Nanobody design against a bacterial PadR N-terminal domain-containing transcription regulator

Target sequence: MPRKDSIDIGELTDSAFYILSSVIEEKHGYLIMKTIEKFTNNEVVIGPASLYTTLKKLLAAELVVLSSDTDESKKVYKITEKGTEMLKKAIERKKQMVKFAEKFLG

Starting nanobody, numbered sequentially along the chain: QVQLQESGGGLVQAGGSLRLSCAASGSISGIIFMGWYRQAPGKEREFVAAISDDGKIFYADSVKGRFTISRDNAKNTVYLQMNSLKPEDTAVYYCAVFDRRRDSWSYWGQGTQVTVSS

Co-folded model of the target and the binder:
Amino acid sequence: MPRKDSIDIGELTDSAFYILSSVIEEKHGYLIMKTIEKFTNNEVVIGPASLYTTLKKLLAAELVVLSSDTDESKKVYKITEKGTEMLKKAIERKKQMVKFAEKFLG
Amino acid sequence: QVQLQESGGGLVQAGGSLRLSCAASGSISGIIFMGWYRQAPGKEREFVAAISDDGKIFYADSVKGRFTISRDNAKNTVYLQMNSLKPEDTAVYYCAVFDRRRDSWSYWGQGTQVTVSS
């Protein structure tokens, strides 16, 4: 179960990282949940409460937007240019974390 | 439209147990999750537990190991067994339904008071 993190100063939580990645192609919230489950082989399961909390934060930080939809009752989320840049930074940071750990593991 | 009816709240001593029930009626075919939120005086409503139509279960850390959520699909009813209750569990408990079409927690019960005395 993902932990709630309070770090909003340019660092993505694990949940935010997966959610932001999943909306490079626009998706509604239930499909976001199912996509993350599928492609992580159920190692990452984001519940509906955690999903909405994270999406609200991402919207407020302008890392995602609600895209125009054809169904007025359904919200569809898409990453912004700002969100894409933050995701790229997060990817690079994770690569460096892996390199650091591998240096000592052999 | 989904109608939610909670029951089972009340006053209980610390260490005691209560079982909450929530029955859903109306347009229930779009329900993905049924669950519980709670709100203590002066605090924001917080997540407690949810169960999906395919049986996945989620708990808030503060209740894990003490509360058990279950679902009777034939009755469209969700239950919250609350054991080892603490004064900190005192709140109004709201049943909530996550609806596929709205992609949100769209329907809420009126709430049932749970009071845990020391």
């Amino acid at each position: 179960m993902p932990r709630k993190d309070s770090i909003d100063i340019g660092e993505l939580t694990d949940s935010a990282f997966y959610i932001l990645s999943s909306v490079i192609e626009e998706k509604h919230g239930y499909l976001i949940m199912k996509t993350i489950e599928k492609f992580t082989n159920n190692e990452v399961v984001i519940g509906p409460a955690s999903l909405y909390t994270t999406l609200k934060k991402l919207l407020a930080a302008e890392l995602v937007v609600l895209s125009s939809d054809t169904d007025e009752s359904k919200k569809v989320y898409k990453i912004t240019e700002k969100g894409t840049e933050m995701l790229k930074k997060a990817i690079e940071r994770k690569k460096q974390m892996v390199k650091f750990a591998e240096k000592f593991l052999g | 439209q989904v109608q939610l009816q909670e029951s089972g709240g009340g006053l209980v001593q610390a260490g005691g147990s209560l079982r909450l029930s929530c029955a859903a009626s109306g347009s229930i075919s779009g329900i993905i999750f049924m669950g519980w939120y709670r709100q203590a005086p002066g605090k924001e409503r917080e997540f407690v537990a949810a169960i999906s139509d395919d049986g996945k279960i989620f708990y808030a850390d503060s209740v894990k190991g003490r509360f058990t959520i279950s679902r009777d699909n034939a009755k469209n009813t969700v239950y919250l067994q609350m054991n080892s209750l603490k004064p900190e569990d005192t709140a109004v408990y709201y049943c909530a339904v996550f609806d596929r079409r709205r992609d949100s927690w769209s329907y809420w019960g009126q709430g049932t008071q749970v009071t845990v005395s020391s």

All structures and binding effects described here are computed predictions, not measurements.

1. The first variant is F58->L/Y59->F/R102->T. In the nanobody's CDR2, F58 lies against target V45, G47 and P48 and Y59 makes no lasting contact, while R102 in CDR3 grazes target S73. The variant is a poorer predicted binder and is dropped. It cannot be placed reliably on the target. Losing the flat ring at 58 is a plausible cause, though the substitutions are not tested separately.

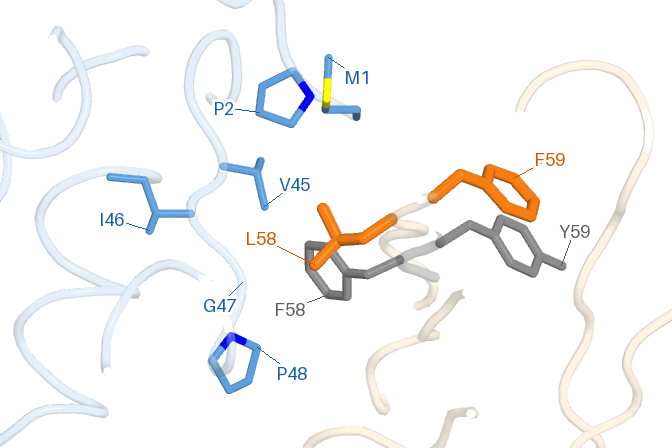
F58->L and Y59->F near target V45, G47 and P48, with old side chains in gray, new ones in orange and target residues in blue. Here and below, any dashes link polar atoms that lie close in one sampled model; only those that persist from model to model count as bonds in the text.

2. Next comes F33->I/R102->Q/S104->M. F33 in CDR1 rests on target M33 and P48, while R102 and S104 in CDR3 only brush target S73 and Y52, respectively. The combination is predicted to impair binding, so the starting design stays. No dependable bound structure emerges. Branched isoleucine may cover the methionine and proline less well than a ring does, or methionine may crowd position 104.

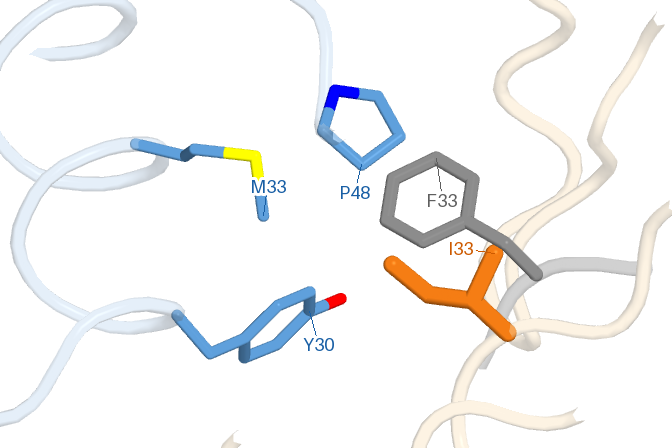
F33->I beside target Y30, M33 and P48.

3. I32->A shortens a CDR1 side chain that touches target Y30. This is a better predicted binder and becomes the current lead. A32 keeps the contact, and nanobody F33 now reaches Y30 too. In CDR2, K56 gains target V45, while D54 comes near the like-charged target E37. The smaller side chain probably lets CDR1 settle more closely around the tyrosine.

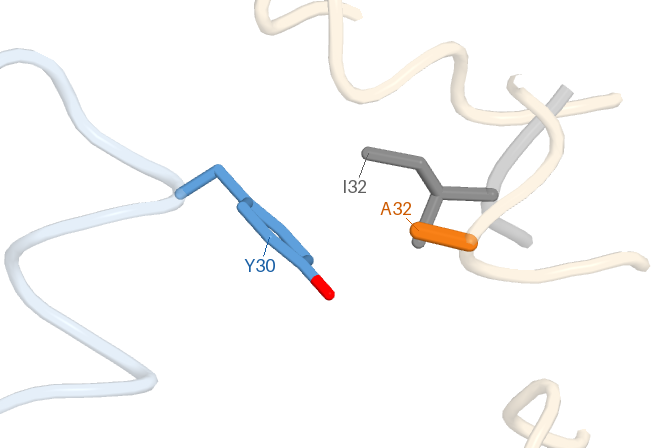
I32->A next to target Y30.

4. R102->K/S104->A alters two CDR3 positions: R102 now skims target K74, and S104 has no persistent partner. Predicted binding is essentially unchanged, and the current lead is kept. Neither new residue holds a contact, and nanobody F33 loses touch with target Y30. Both original side chains appear to contribute little.

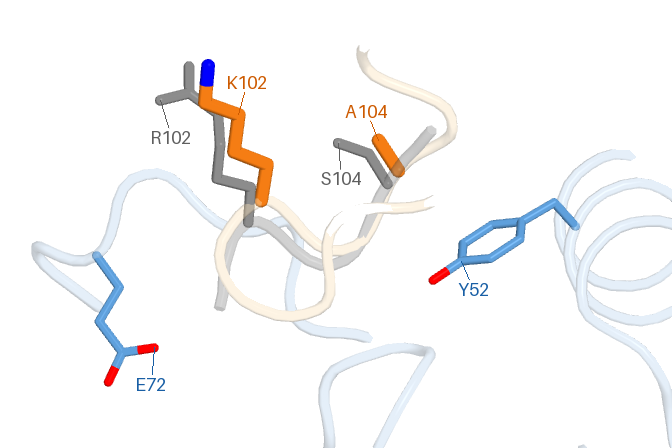
R102->K and S104->A with target Y52 and E72.

5. K56->M/F98->Y/R100->L acts on CDR2 and CDR3. K56 forms a salt bridge with target E37 and contacts V45, F98 sits against target Y30, P48 and Y52, and R100 both touches and hydrogen-bonds to target Y30. The result is a much poorer predicted binder and is discarded. Its position on the target is unresolved. Removing the salt bridge, removing the hydrogen bond or adding a hydroxyl to a closely surrounded ring could each be responsible.

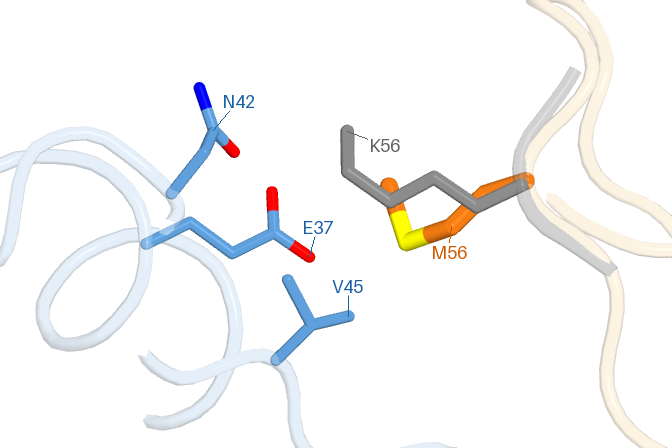
K56->M, laid onto the earlier design's pose, with target E37, N42 and V45.

6. In A32->G/F58->W/D103->S, the original A32 meets target Y30 and F58 covers target V45, G47 and P48. D103 in CDR3 hydrogen-bonds to the target's G29 and Y30 backbone and to Y52, and also touches H28 and K74. Together the substitutions are predicted to impair binding severely and are not kept. No reliable complex is obtained. Serine is probably too short to reproduce the aspartate's hydrogen bonds, although a looser CDR1 or an oversized ring at 58 may also matter.

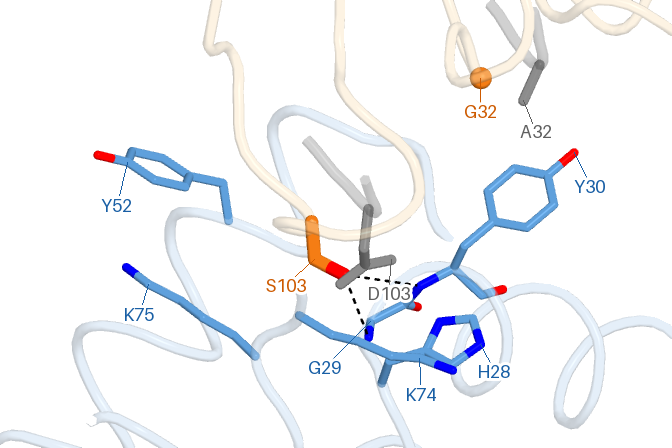
D103->S and A32->G among target H28, G29, Y30, Y52 and K74.

7. F58->Q/W105->L replaces two aromatic residues that share target P48: F58, which also spans V45 and G47, and W105 in CDR3. This variant is a far poorer predicted binder, leaving the current lead in place. Its binding mode is uncertain. Proline and the exposed backbone at glycine pair well with flat rings, so losing both rings likely removes much of the fit, in unknown shares.

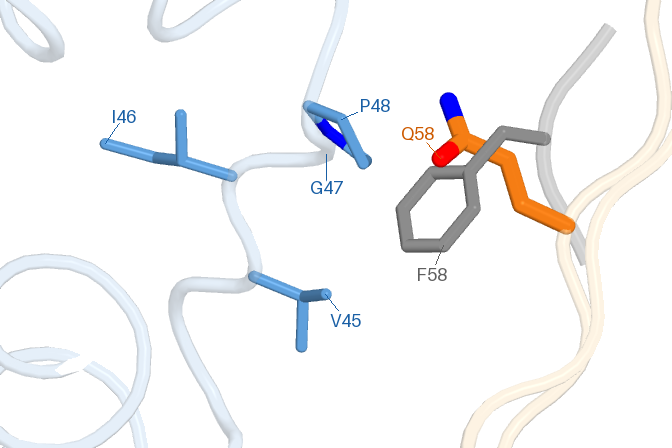
F58->Q against target V45, I46, G47 and P48.

8. F33->Y/S104->G adds a hydroxyl to the CDR1 ring that contacts target Y30, M33 and P48, and removes a CDR3 side chain with no regular contact. The pair is predicted to improve binding, and both substitutions enter the current lead. Y33 keeps the same partners, and G104 lightly touches target Y52. Glycine may let the loop approach more closely, but the contacts change too little to explain the gain or assign it to either substitution.

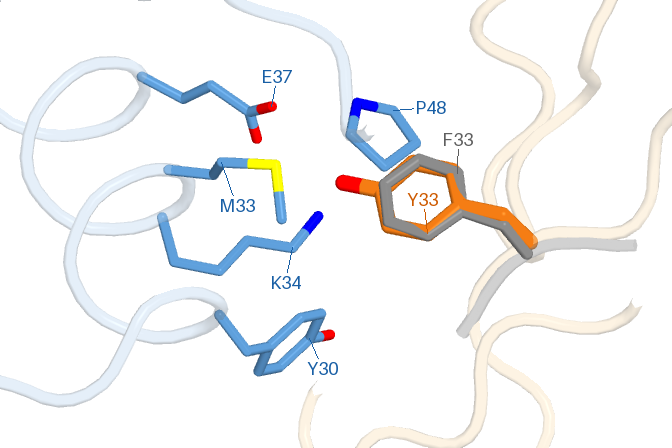
F33->Y with target Y30, M33, K34, E37 and P48.

9. The next variant is Y33->V/D103->S. Nanobody Y33 lies against target Y30, M33 and P48, and D103 hydrogen-bonds to target H28, Y52 and the backbone of G29 and Y30. It is a much poorer predicted binder and is set aside. No trustworthy placement is found. Valine offers far less surface than tyrosine, and serine lacks the carboxylate, so two parts of the interface are probably weakened at once.

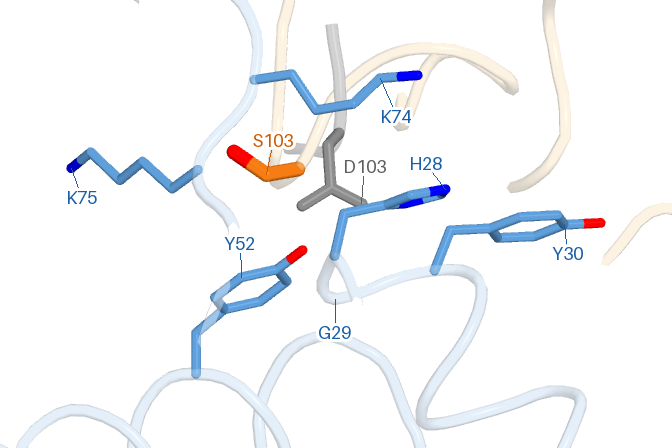
D103->S, laid onto the earlier design's pose, near target H28, G29, Y30 and Y52.

10. R101->S removes a long, positive CDR3 side chain that just reaches target K74. Predicted binding stays about level, so the current lead retains arginine. S101 makes the same glancing contact, suggesting that neither the length nor the charge of arginine is needed here.

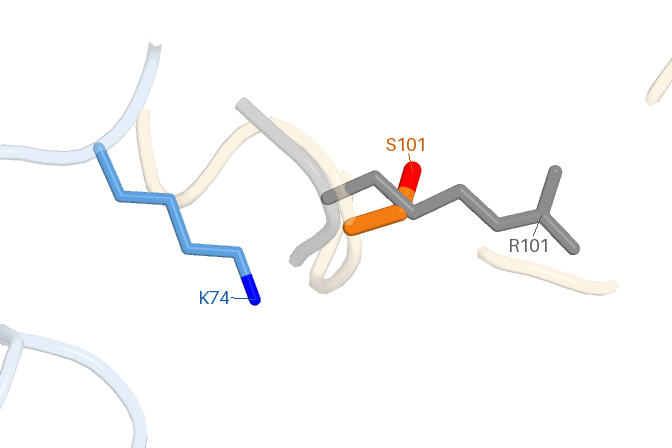
R101->S beside target K74.

11. D54->E/R101->S/W105->F combines a CDR2 substitution with two in CDR3. D54 forms a salt bridge with target K34 while lying near E37, R101 grazes target K74, and W105 rests on target P48. The variant is a better predicted binder, and all three substitutions are carried forward. E54 and F105 keep their predecessors' partners, and S101 brushes target S73 and K74. Nanobody D103 shifts away from target H28 and G29, gaining contact with Y52 and K75 and a backbone-to-backbone hydrogen bond with S73. Since R101->S alone was neutral, the gain probably involves the longer reach of E54 or a reseating of CDR3 around the smaller F105 ring.

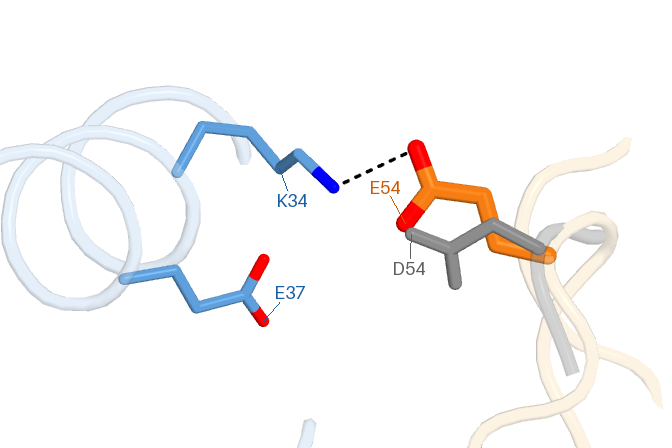
D54->E with target K34 and E37.

12. R102->K is now tried alone, with the nanobody's arginine lying against target S73. The substitution makes no appreciable difference to predicted binding and is not adopted. Lysine keeps the contact, so either long, basic side chain seems to serve.

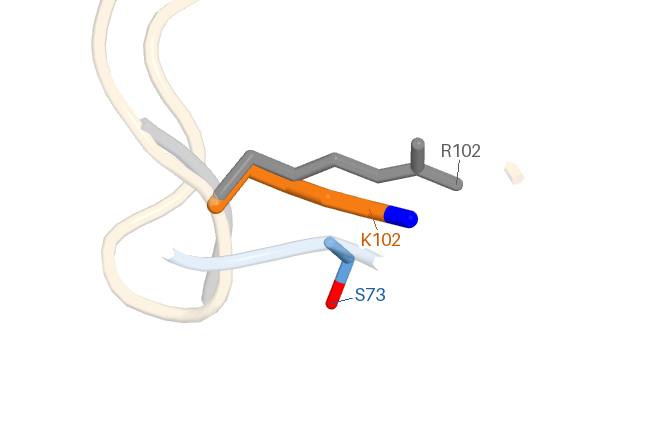
R102->K next to target S73.

13. R100->F/S101->L puts hydrophobic residues into CDR3, where R100 contacts target Y30 and S101 skims target S73 and K74. This is predicted to impair binding greatly, and the current lead stands. The variant has no well-defined bound position. A rigid ring may not fit where flexible arginine does, or leucine may be poorly suited to the polar target loop. Both variants that replace R100 fare badly, but neither isolates it.

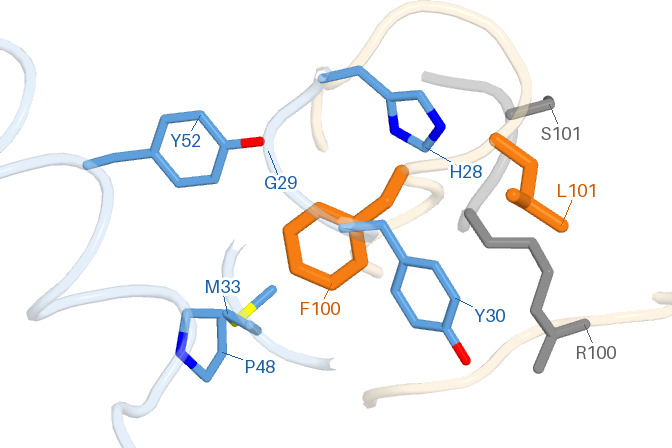
R100->F and S101->L, laid onto the earlier design's pose, near target Y30, M33, P48 and Y52.

14. D103->R reverses the charge of a CDR3 residue that now hydrogen-bonds to target Y52 and Y77, touches K75 and pairs its backbone with that of S73. On its own, it gives a far poorer predicted binder and is rejected. The complex can no longer be modelled with confidence. Arginine likely cannot replace a compact hydrogen-bond acceptor, and it brings positive charge toward target K74 and K75.

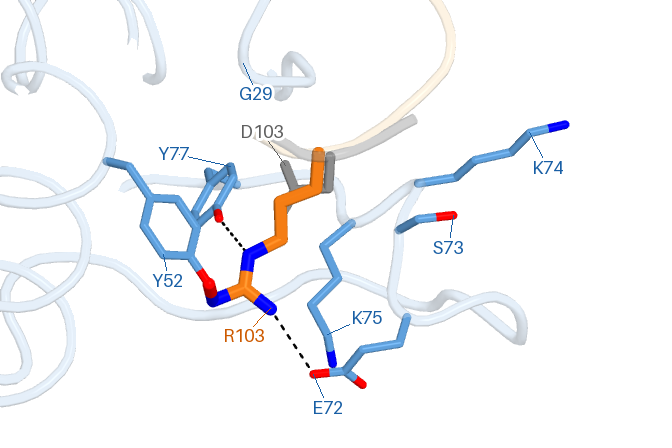
D103->R among target Y52, S73, K74, K75 and Y77.

15. E54->Q/D103->E/F105->L neutralizes the nanobody's partner for target K34, lengthens the acid bonded to target Y52 and Y77, and removes a ring from target P48. These substitutions are predicted to impair binding sharply, and none is retained. No convincing docked structure results. Charge alone may not suffice at 103 if glutamate overshoots the aspartate's partners, but the lost salt bridge and ring are equally possible causes.

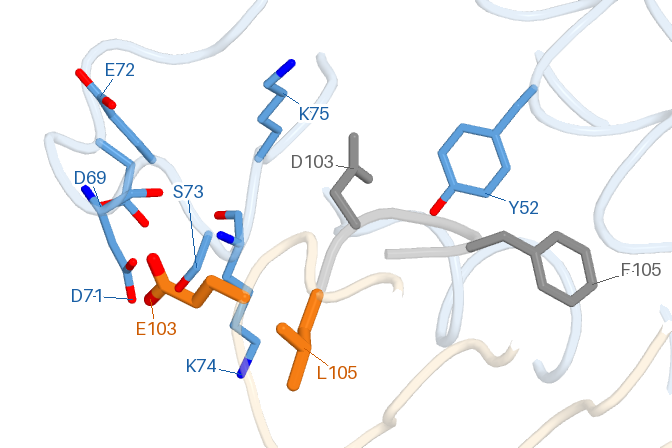
D103->E and F105->L, laid onto the earlier design's pose, with target Y52, S73, K74 and K75.

16. Y33->F/G104->S restores two starting residues. Nanobody Y33 contacts target Y30, M33 and P48, and the backbone of G104 now hydrogen-bonds to target Y52. The reversion is a poorer predicted binder and is not kept. F33 preserves the ring contacts, but S104 loses the hydrogen bond. Nanobody D103 moves back toward target H28 and G29, giving up its close contact with Y52 and K75 and its backbone bond to S73. This suggests that glycine supports the shifted CDR3 arrangement, though a role for the Y33 hydroxyl cannot be excluded.

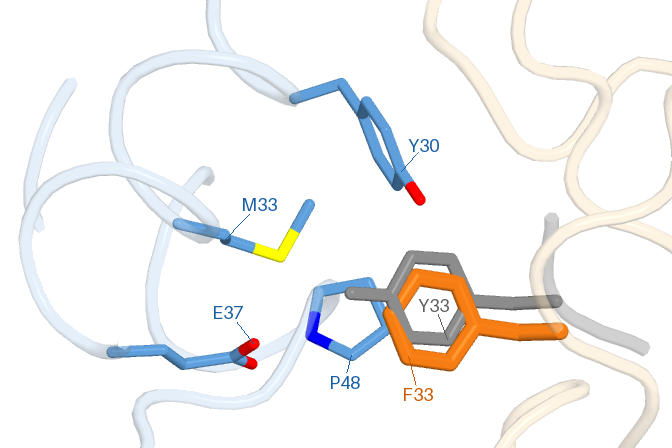
Y33->F beside target Y30, M33, E37 and P48.

The best design is variant 11, which carries I32->A/F33->Y/D54->E/R101->S/S104->G/W105->F. It is a far better predicted binder than the starting nanobody, with moderate confidence in its modelled interface.

Final sequence: QVQLQESGGGLVQAGGSLRLSCAASGSISGIAYMGWYRQAPGKEREFVAAISDEGKIFYADSVKGRFTISRDNAKNTVYLQMNSLKPEDTAVYYCAVFDRSRDGFSYWGQGTQVTVSS

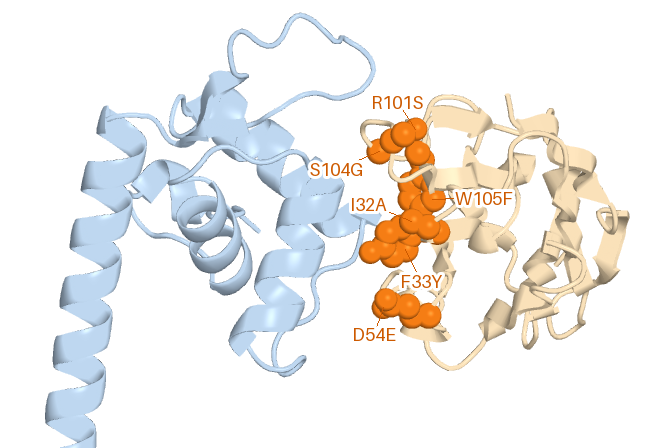
The final complex, with the target in pale blue, the nanobody in pale orange and side chains that differ from the start as orange spheres.

The predictions favor a binder that surrounds target P48 with aromatic rings. Nanobody Y33, F58, F98 and F105 do this, with F58 extending over target V45 and G47, and Y33 and F98 also meeting target Y30 and M33. Framework F47, never varied, covers neighboring target A49. Small residues are favored alongside the rings: alanine at 32 beside target Y30, and glycine at 104, paired with Y33, beside target Y52.

Among polar positions, the predictions favor aspartate at nanobody 103 to hydrogen-bond with target Y52 and Y77, an acid at 54 facing target K34, lysine at 56 facing target E37, and arginine at 100 along target Y30. Position 101 tolerates serine or arginine, and 102 arginine or lysine. The clearest thing to avoid is arginine at 103. Other replacements there, non-aromatic residues at 33, 58 or 105, hydrophobic residues at 100 and loss of the CDR2 charges also accompany poorer predicted binding, although that evidence comes only from combined substitutions.